Nanobody edits against an IrrE N-terminal-like domain protein

The target is an IrrE N-terminal-like domain-containing protein from Weissella, possibly a single domain of it. The site consists of several strands and their adjoining loops, with a mix of aromatic, aliphatic and acidic side chains.

Target sequence: MIPNNLEEVEALLDMKIYQAGIQLFEDEWESDDPDVAFRTNDDEYLIIMNTNFKTPYTRVHRKAHEFSHTLYSDIQHGEAYHFSPYLRNKDEVVANHGGIKILTEIIYHEMPLEERDWMKFMDVMNLPIEYESIVQECVRTA

Starting nanobody (VHH): EVQLVESGGGVVQPGGSLRLSCVASRISVSTSIMAWYRQTPGNQRDWLATIFKGDLKIYADSVKGRFTVSRDNAKNTVYLQMNSLRPEDTALYYCRDDTNDYWGQGTLVTVSS

Backbone model:
């Protein structure tokens, strides 16, 4: 069962980020600009969560999205990729799908298929209807 | 359009210091991810340092501990303080607005005895 409190899910996500060798920072910007995935010149990645980013999306979804960028996007050396929920950019489509896949694997990988409630996932994560097909697929295949 | 103008380059002895400046127009350095790069003839530009929109600053391993990036929002200027300079630091140094993908024209630094 997915918990209403996402603290445990976020802790497991943070563990995966750490195990991947990725540095995770919080930084408070004057602006509410989105979170960032960044690549240094030693093929190392970091994620910066902007504590002033105002968004309806959950912190755990935002973090999983940036982690997905570090895994699946071709980030150039010294380049920053911002969180974007829109499905217009190829890299953002991949990151959104990859982020949901990571989270559903954390939550459901040991759960029998008939117990997996994709609608509850949508509700707890506060996801808009545009995410339904991605979530259904990721929950089913987790 | 956006202009980034670097200055402060020059000739310095090994072990010396220089402070580069990058004055921006038509953008605010406080709302941009700003970076420094350098280039030697025949090579691609090397990333050196990035200052994010808050106080977070990230450095390439080759300059960590010797170079410091900073900004002065009132002057709309980004700085690169370069200490303990070595001959291999000789290059054309560029300021970049990573958020909007603009580059300056560069300022030359020569480290020679």
């Amino acid at each position: 069962m997915i918990p209403n409190n996402l603290e445990e899910v976020e802790a497991l996500l943070d563990m995966k980020i750490y195990q991947a060798g990725i540095q995770l920072f919080e930084d408070e910007w004057e602006s509410d600009d989105p979170d960032v995935a960044f690549r240094t010149n030693d093929d190392e990645y970091l994620i910066i969560m902007n504590t002033n980013f105002k968004t309806p999306y959950t912190r755990v979804h935002r973090k999983a999205h940036e982690f997905s960028h570090t895994l699946y996007s071709d980030i150039q050396h010294g380049e920053a990729y911002h969180f974007s929920p829109y499905l217009r950019n190829k890299d953002e489509v991949v990151a959104n799908h990859g982020g949901i896949k990571i989270l559903t694997e954390i939550i459901y990988h040991e759960m029998p298929l008939e117990e997996r409630d994709w609608m509850k996932f949508m509700d707890v994560m506060n996801l808009p209807i545009e995410y339904e097909s991605i979530v259904q697929e990721c929950v089913r295949t987790a | 359009e956006v202009q980034l103008v670097e200055s402060g380059g020059g000739v310095v002895q090994p072990g010396g210091s220089l402070r580069l400046s990058c004055v921006a127009s038509r953008i605010s350095v406080s709302t941009s991810i700003m970076a420094w790069y350098r280039q030697t003839p025949g090579n691609q530009r090397d990333w050196l340092a990035t200052i994010f929109k808050g106080d977070l600053k990230i450095y390439a391993d080759s300059v960590k501990g010797r170079f410091t990036v900073s900004r002065d929002n009132a002057k709309n200027t980004v700085y690169l303080q370069m200490n303990s300079l070595r001959p291999e630091d000789t290059a054309l140094y560029y300021c970049r607005d990573d958020t909007n993908d603009y580059w300056g024209q560069g300022t030359l630094v020569t480290v020679s005895s």

All structures and binding outcomes here are computational predictions, and none was measured. Residues are numbered sequentially along each chain, not by an antibody scheme. Each design was built on and compared with the parent, the best design up to that point.

The first design made the edit D98Y in CDR3, where Asp98 grazed the target's Gly78, Glu79 and Ala80. If this edit were made, binding would probably be severely compromised. No reliable pose emerged, perhaps because a large ring had too little room there.

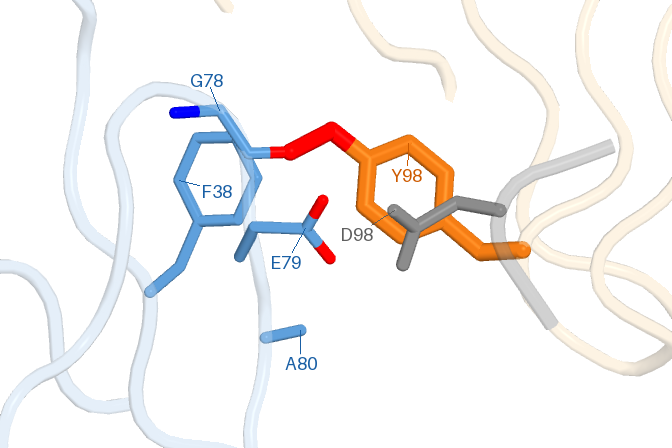
D98Y, with the old side chain in gray, the new one in orange, and target Phe38, Gly78, Glu79 and Ala80 in blue. Throughout, dashed lines are the polar contacts of just the one model drawn; a bond that most other predictions lack is treated as absent in the text.

K53I replaced a CDR2 lysine that lay against target Trp29 and formed a salt bridge with Asp33. As modelled, it was a non-event for binding, and the parent stayed. Ile53 still touched both residues, suggesting that the salt bridge was dispensable.

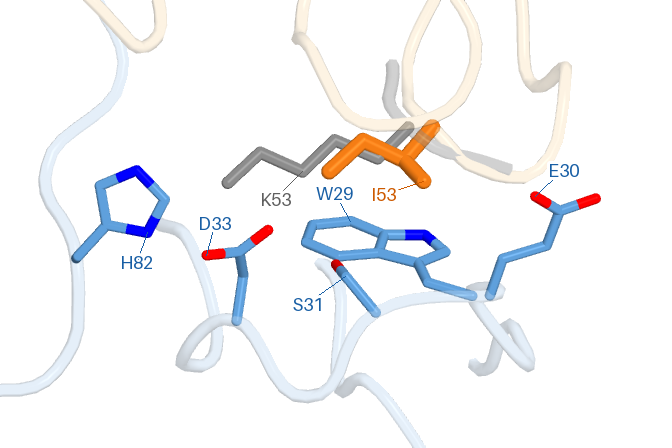
K53I beside target Trp29, Ser31 and Asp33.

I33Q and L56M came together. In CDR1, Ile33 skimmed target Val36, Ala80 and His82, while Leu56 in CDR2 rested on Phe25, Asp27 and Ile48. The pair greatly weakened predicted binding. The complex could not be placed with confidence; either a polar amide near nonpolar groups or the loss of leucine's branched shape could have been responsible.

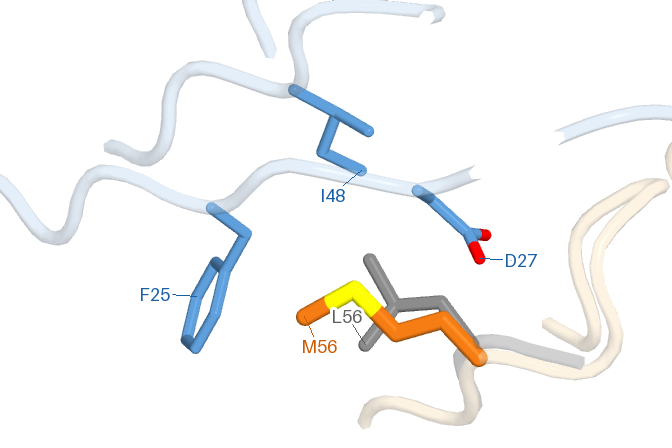
L56M beside target Phe25, Asp27 and Ile48.

T50D and F52W changed CDR2 residues that both touched target Phe38, with Phe52 also reaching Val36 and Ile48. After these edits, the computed affinity was far lower. No dependable pose was found. A charge against the hydrophobic patch, an oversized ring, or both may have been the cause.

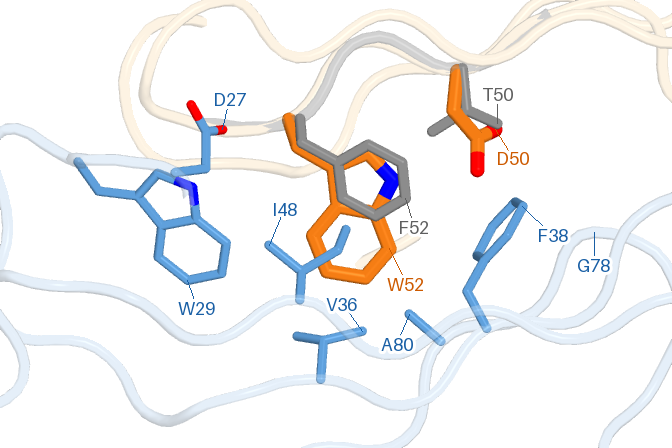
T50D and F52W laid onto the parent's pose, near target Trp29, Val36, Phe38 and Ile48.

G54M added a side chain to CDR2 where glycine brushed target Asp27, Glu28 and Trp29. Predicted affinity was much diminished versus the parent. The pose became uncertain, possibly because the turn needed glycine's backbone freedom or small size.

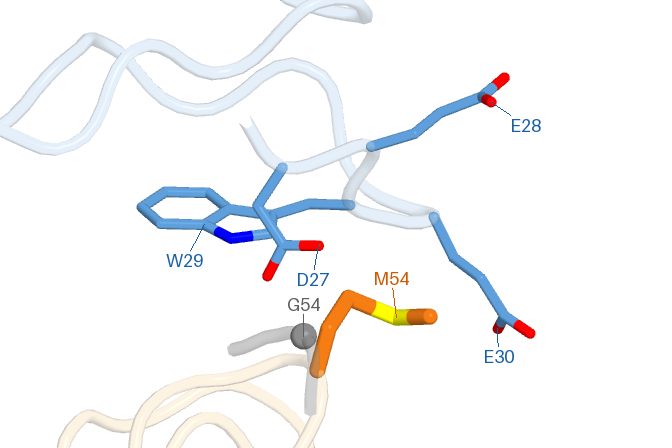
G54M beside target Asp27, Glu28 and Trp29.

I58Y altered the CDR2 residue lying against target Leu46. With this edit, binding would probably be badly compromised. The model settled on no clear pose, and tyrosine may have been too bulky for the space.

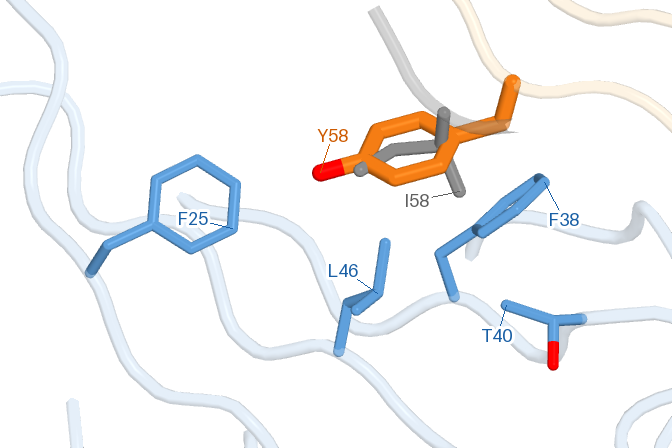
I58Y beside target Phe38, Thr40 and Leu46.

D98H returned to the aspartate at the edge of target Gly78, Glu79 and Ala80. By the model's account, it was a loss for binding, though a smaller one than with tyrosine. Again there was no trustworthy pose. Rings seemed to fit poorly here, although Asp98's faint contacts did not explain its value.

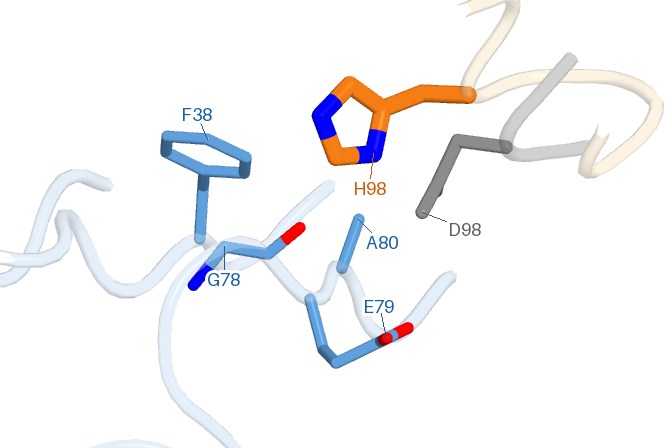
D98H beside target Gly78, Glu79 and Ala80.

K53P replaced the lysine that touched target Trp29 and paired with Asp33. It strengthened predicted binding, and this design became the parent. Pro53 kept only the Trp29 contact, but its neighbors gained: the binder's Ser30 hydrogen-bonded to target Glu30, Thr31 met target Ser31, and Phe52 reached Trp29. Proline restricts the backbone and may have held CDR2 in a shape that seated both loops better.

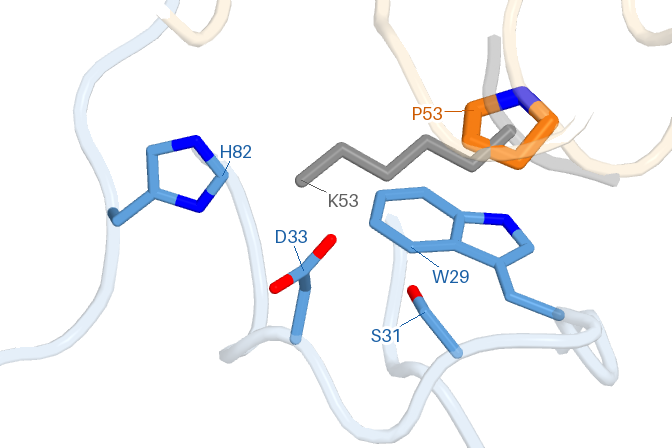
K53P beside target Trp29, Ser31 and Asp33.

S30M and D98L replaced the serine bonded to target Glu30 and the aspartate grazing Gly78, Glu79 and Ala80. Afterward, the expected affinity was lower. Met30 touched Glu30 without a hydrogen bond, and Leu98 stayed peripheral. The binder's Arg96 gained a salt bridge to target Glu79, but Trp47, Phe52 and Ile58 lost their contacts with target His77, Trp29 and Thr40, respectively. That lost packing may have outweighed the new charge pair.

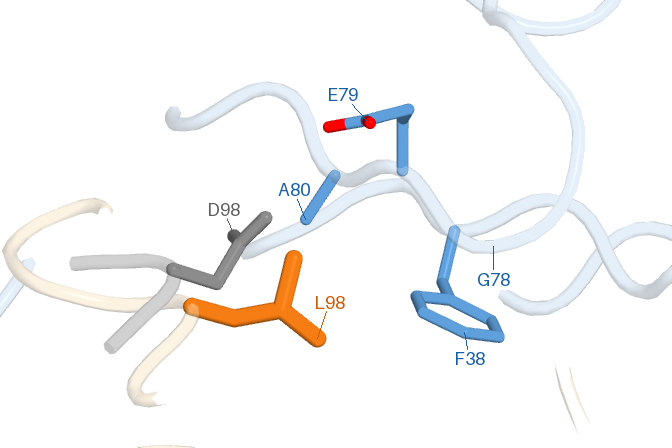
D98L beside target Phe38, Gly78, Glu79 and Ala80.

I33M and I58P were next. Ile33 lay loosely near target Trp29, Val36, Ala80 and His82, and Ile58 sat on Thr40 and Leu46. Computed affinity improved over the parent, and both edits were carried forward. Met33 settled onto Ala80, while Pro58 added Phe38 to the existing contacts. Methionine's reach and proline's compact ring could each have tightened the fit, but neither was tested alone.

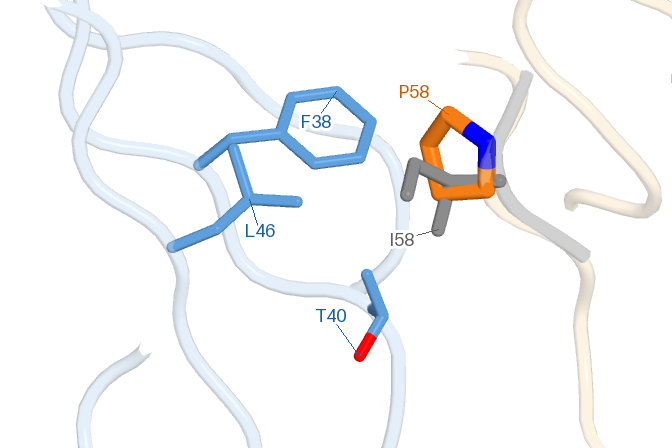
I58P beside target Phe38, Thr40 and Leu46.

P53L exchanged the proline resting on target Trp29. Were it made, binding would probably be heavily compromised. No convincing pose remained. Isoleucine had matched lysine here in an earlier background, so the likelier problem was losing the loop shape set by proline, rather than aliphatic character itself.

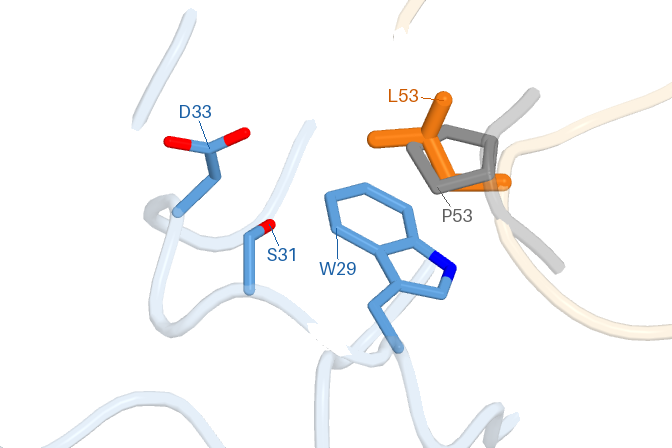
P53L beside target Trp29, Ser31 and Asp33.

F52W and P53I changed adjacent residues: Phe52 touched target Trp29, Phe38 and Ile48, and Pro53 shared Trp29. In the prediction, they were a major loss for binding. The pose was unresolved. This fitted the earlier designs that introduced Trp52 or removed Pro53, without showing which edit mattered more.

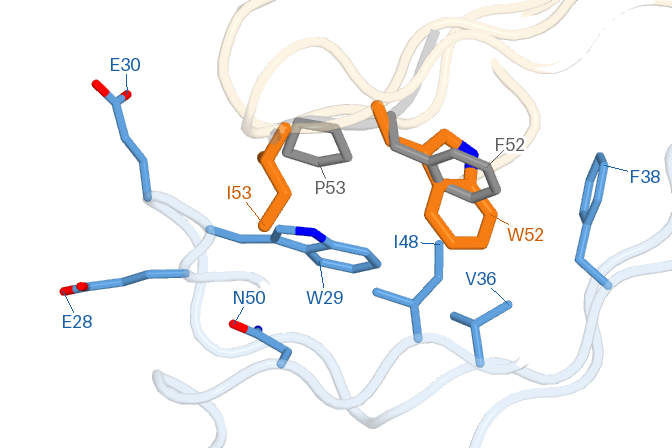
F52W and P53I laid onto the parent's pose, near target Trp29, Val36, Phe38 and Ile48.

T31L and D55T replaced a CDR1 threonine against target Glu30 and Ser31, and a CDR2 aspartate with no lasting target contact. They strengthened modelled binding, giving a new parent. Leu31 kept the same partners, Thr55 lay against target Asp27 and hydrogen-bonded to it through backbone and side chain, and the binder's Met33 reached target His82. Swapping a negative charge for a hydroxyl near Asp27 plausibly turned repulsion into attraction, though the edits were made together.

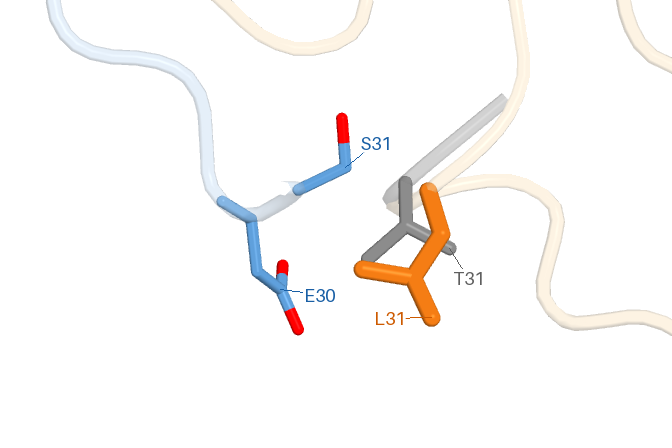
T31L beside target Glu30 and Ser31.

S30N and T50K changed the serine bonded to target Glu30 and the threonine on Phe38. After the pair, predicted affinity was lower. Asn30 kept the hydrogen bond, and Lys50 touched Phe38 while bonding to the backbone of target Gly78. The contacts alone did not explain the loss, but partly burying a charge beside Phe38 may have been costly.

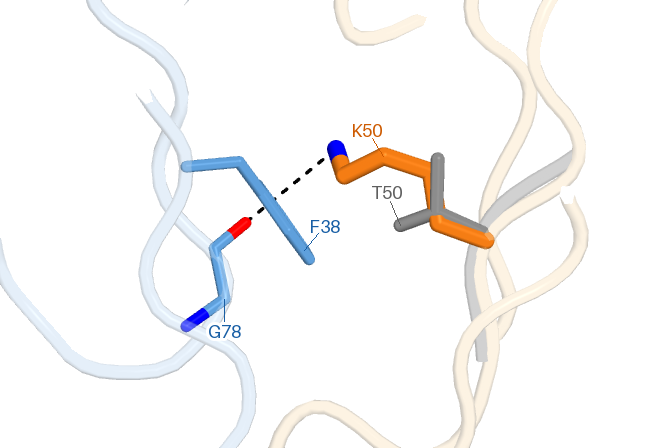
T50K beside target Phe38 and Gly78.

F52I removed the ring that spanned target Trp29, Phe38 and Ile48. Expected affinity was diminished relative to the parent. Ile52 reached only Trp29, and the binder's Met33 traded target His82 for Phe38. Isoleucine was probably too short to cover the hydrophobic patch.

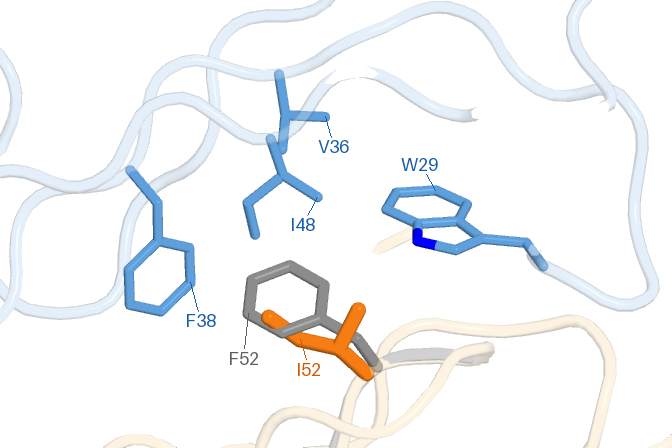
F52I beside target Trp29, Val36, Phe38 and Ile48.

L31A trimmed the leucine lying on target Glu30 and Ser31. If it were made, binding would probably be about untouched, so the parent kept Leu31. Ala31 only brushed target Ser31 and Asp33. Leucine's packing seemed to add little, pointing to D55T as the likelier source of their joint gain.

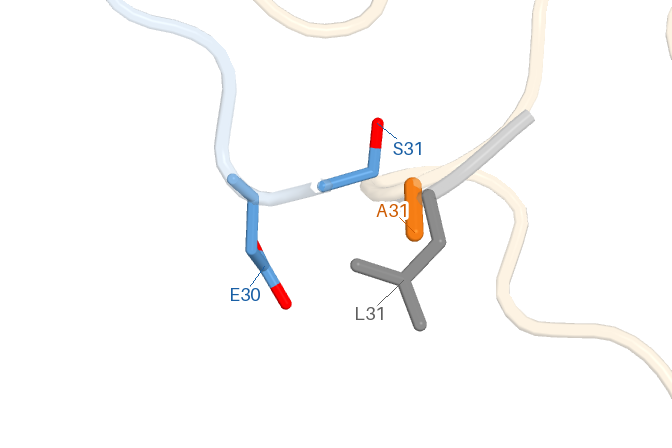
L31A beside target Glu30 and Ser31.

S30D and Y59M replaced the serine bonded to target Glu30 and a CDR2 tyrosine that skimmed Asn41. As computed, they were a non-event for binding and were not kept. Asp30 put a like charge near Glu30, Met59 stayed marginal, and the binder's Pro58 lost target Thr40. The contacts did not explain this tolerance, though water may have screened the charges.

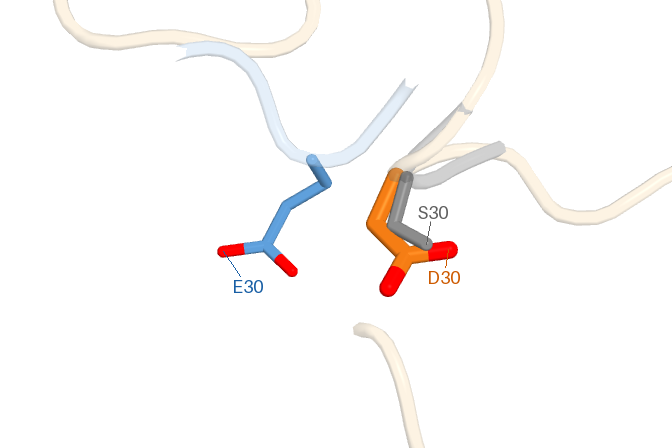
S30D beside target Glu30.

The best design overall carried T31L, I33M, K53P, D55T and I58P. It had a confidently modelled interface and was predicted to bind far better than the starting nanobody.

Final sequence: EVQLVESGGGVVQPGGSLRLSCVASRISVSLSMMAWYRQTPGNQRDWLATIFPGTLKPYADSVKGRFTVSRDNAKNTVYLQMNSLRPEDTALYYCRDDTNDYWGQGTLVTVSS

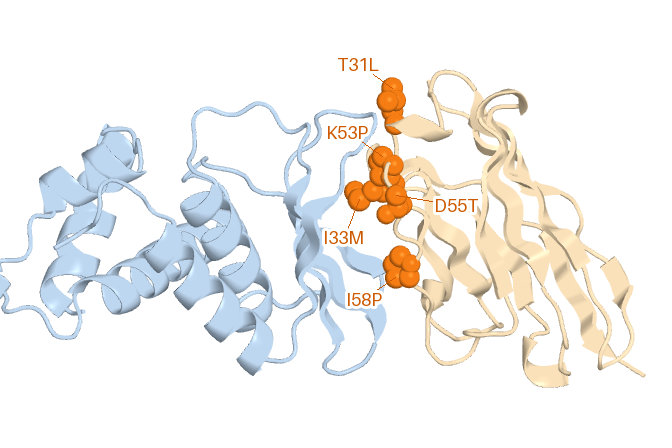
The final complex, with the target in pale blue, the binder in pale orange, and side chains that differ from the start as orange spheres.

The predictions favored a binder that covered the target's hydrophobic patch mainly with CDR2. Position 52 was best as phenylalanine, spanning target Trp29, Phe38 and Ile48. Around it, the binder's small, neutral Thr50 sat on Phe38, Leu56 on Phe25 and Ile48, and compact Pro58 on Phe38, Thr40 and Leu46. Framework Trp47 and Asp61, never edited, added packing around target Phe38 and hydrogen bonds to Asn41, respectively.

The models also favored proline at binder position 53 against target Trp29, glycine at 54, a neutral hydrogen-bonding side chain at 55 facing Asp27, and flexible, nonpolar methionine at 33 reaching Ala80 and His82. Position 31 tolerated a small or large side chain, and the hydrogen bond from position 30 appeared optional.

The predictions argued against bulk at binder positions 54 and 58, rings in place of Asp98, and leucine in place of Pro53. Charge at 50, tryptophan at 52, and Gln33 with Met56 were also disfavored, though only seen in paired edits. Overall, close packing and loop shape appeared to count for more than salt bridges to this acidic surface.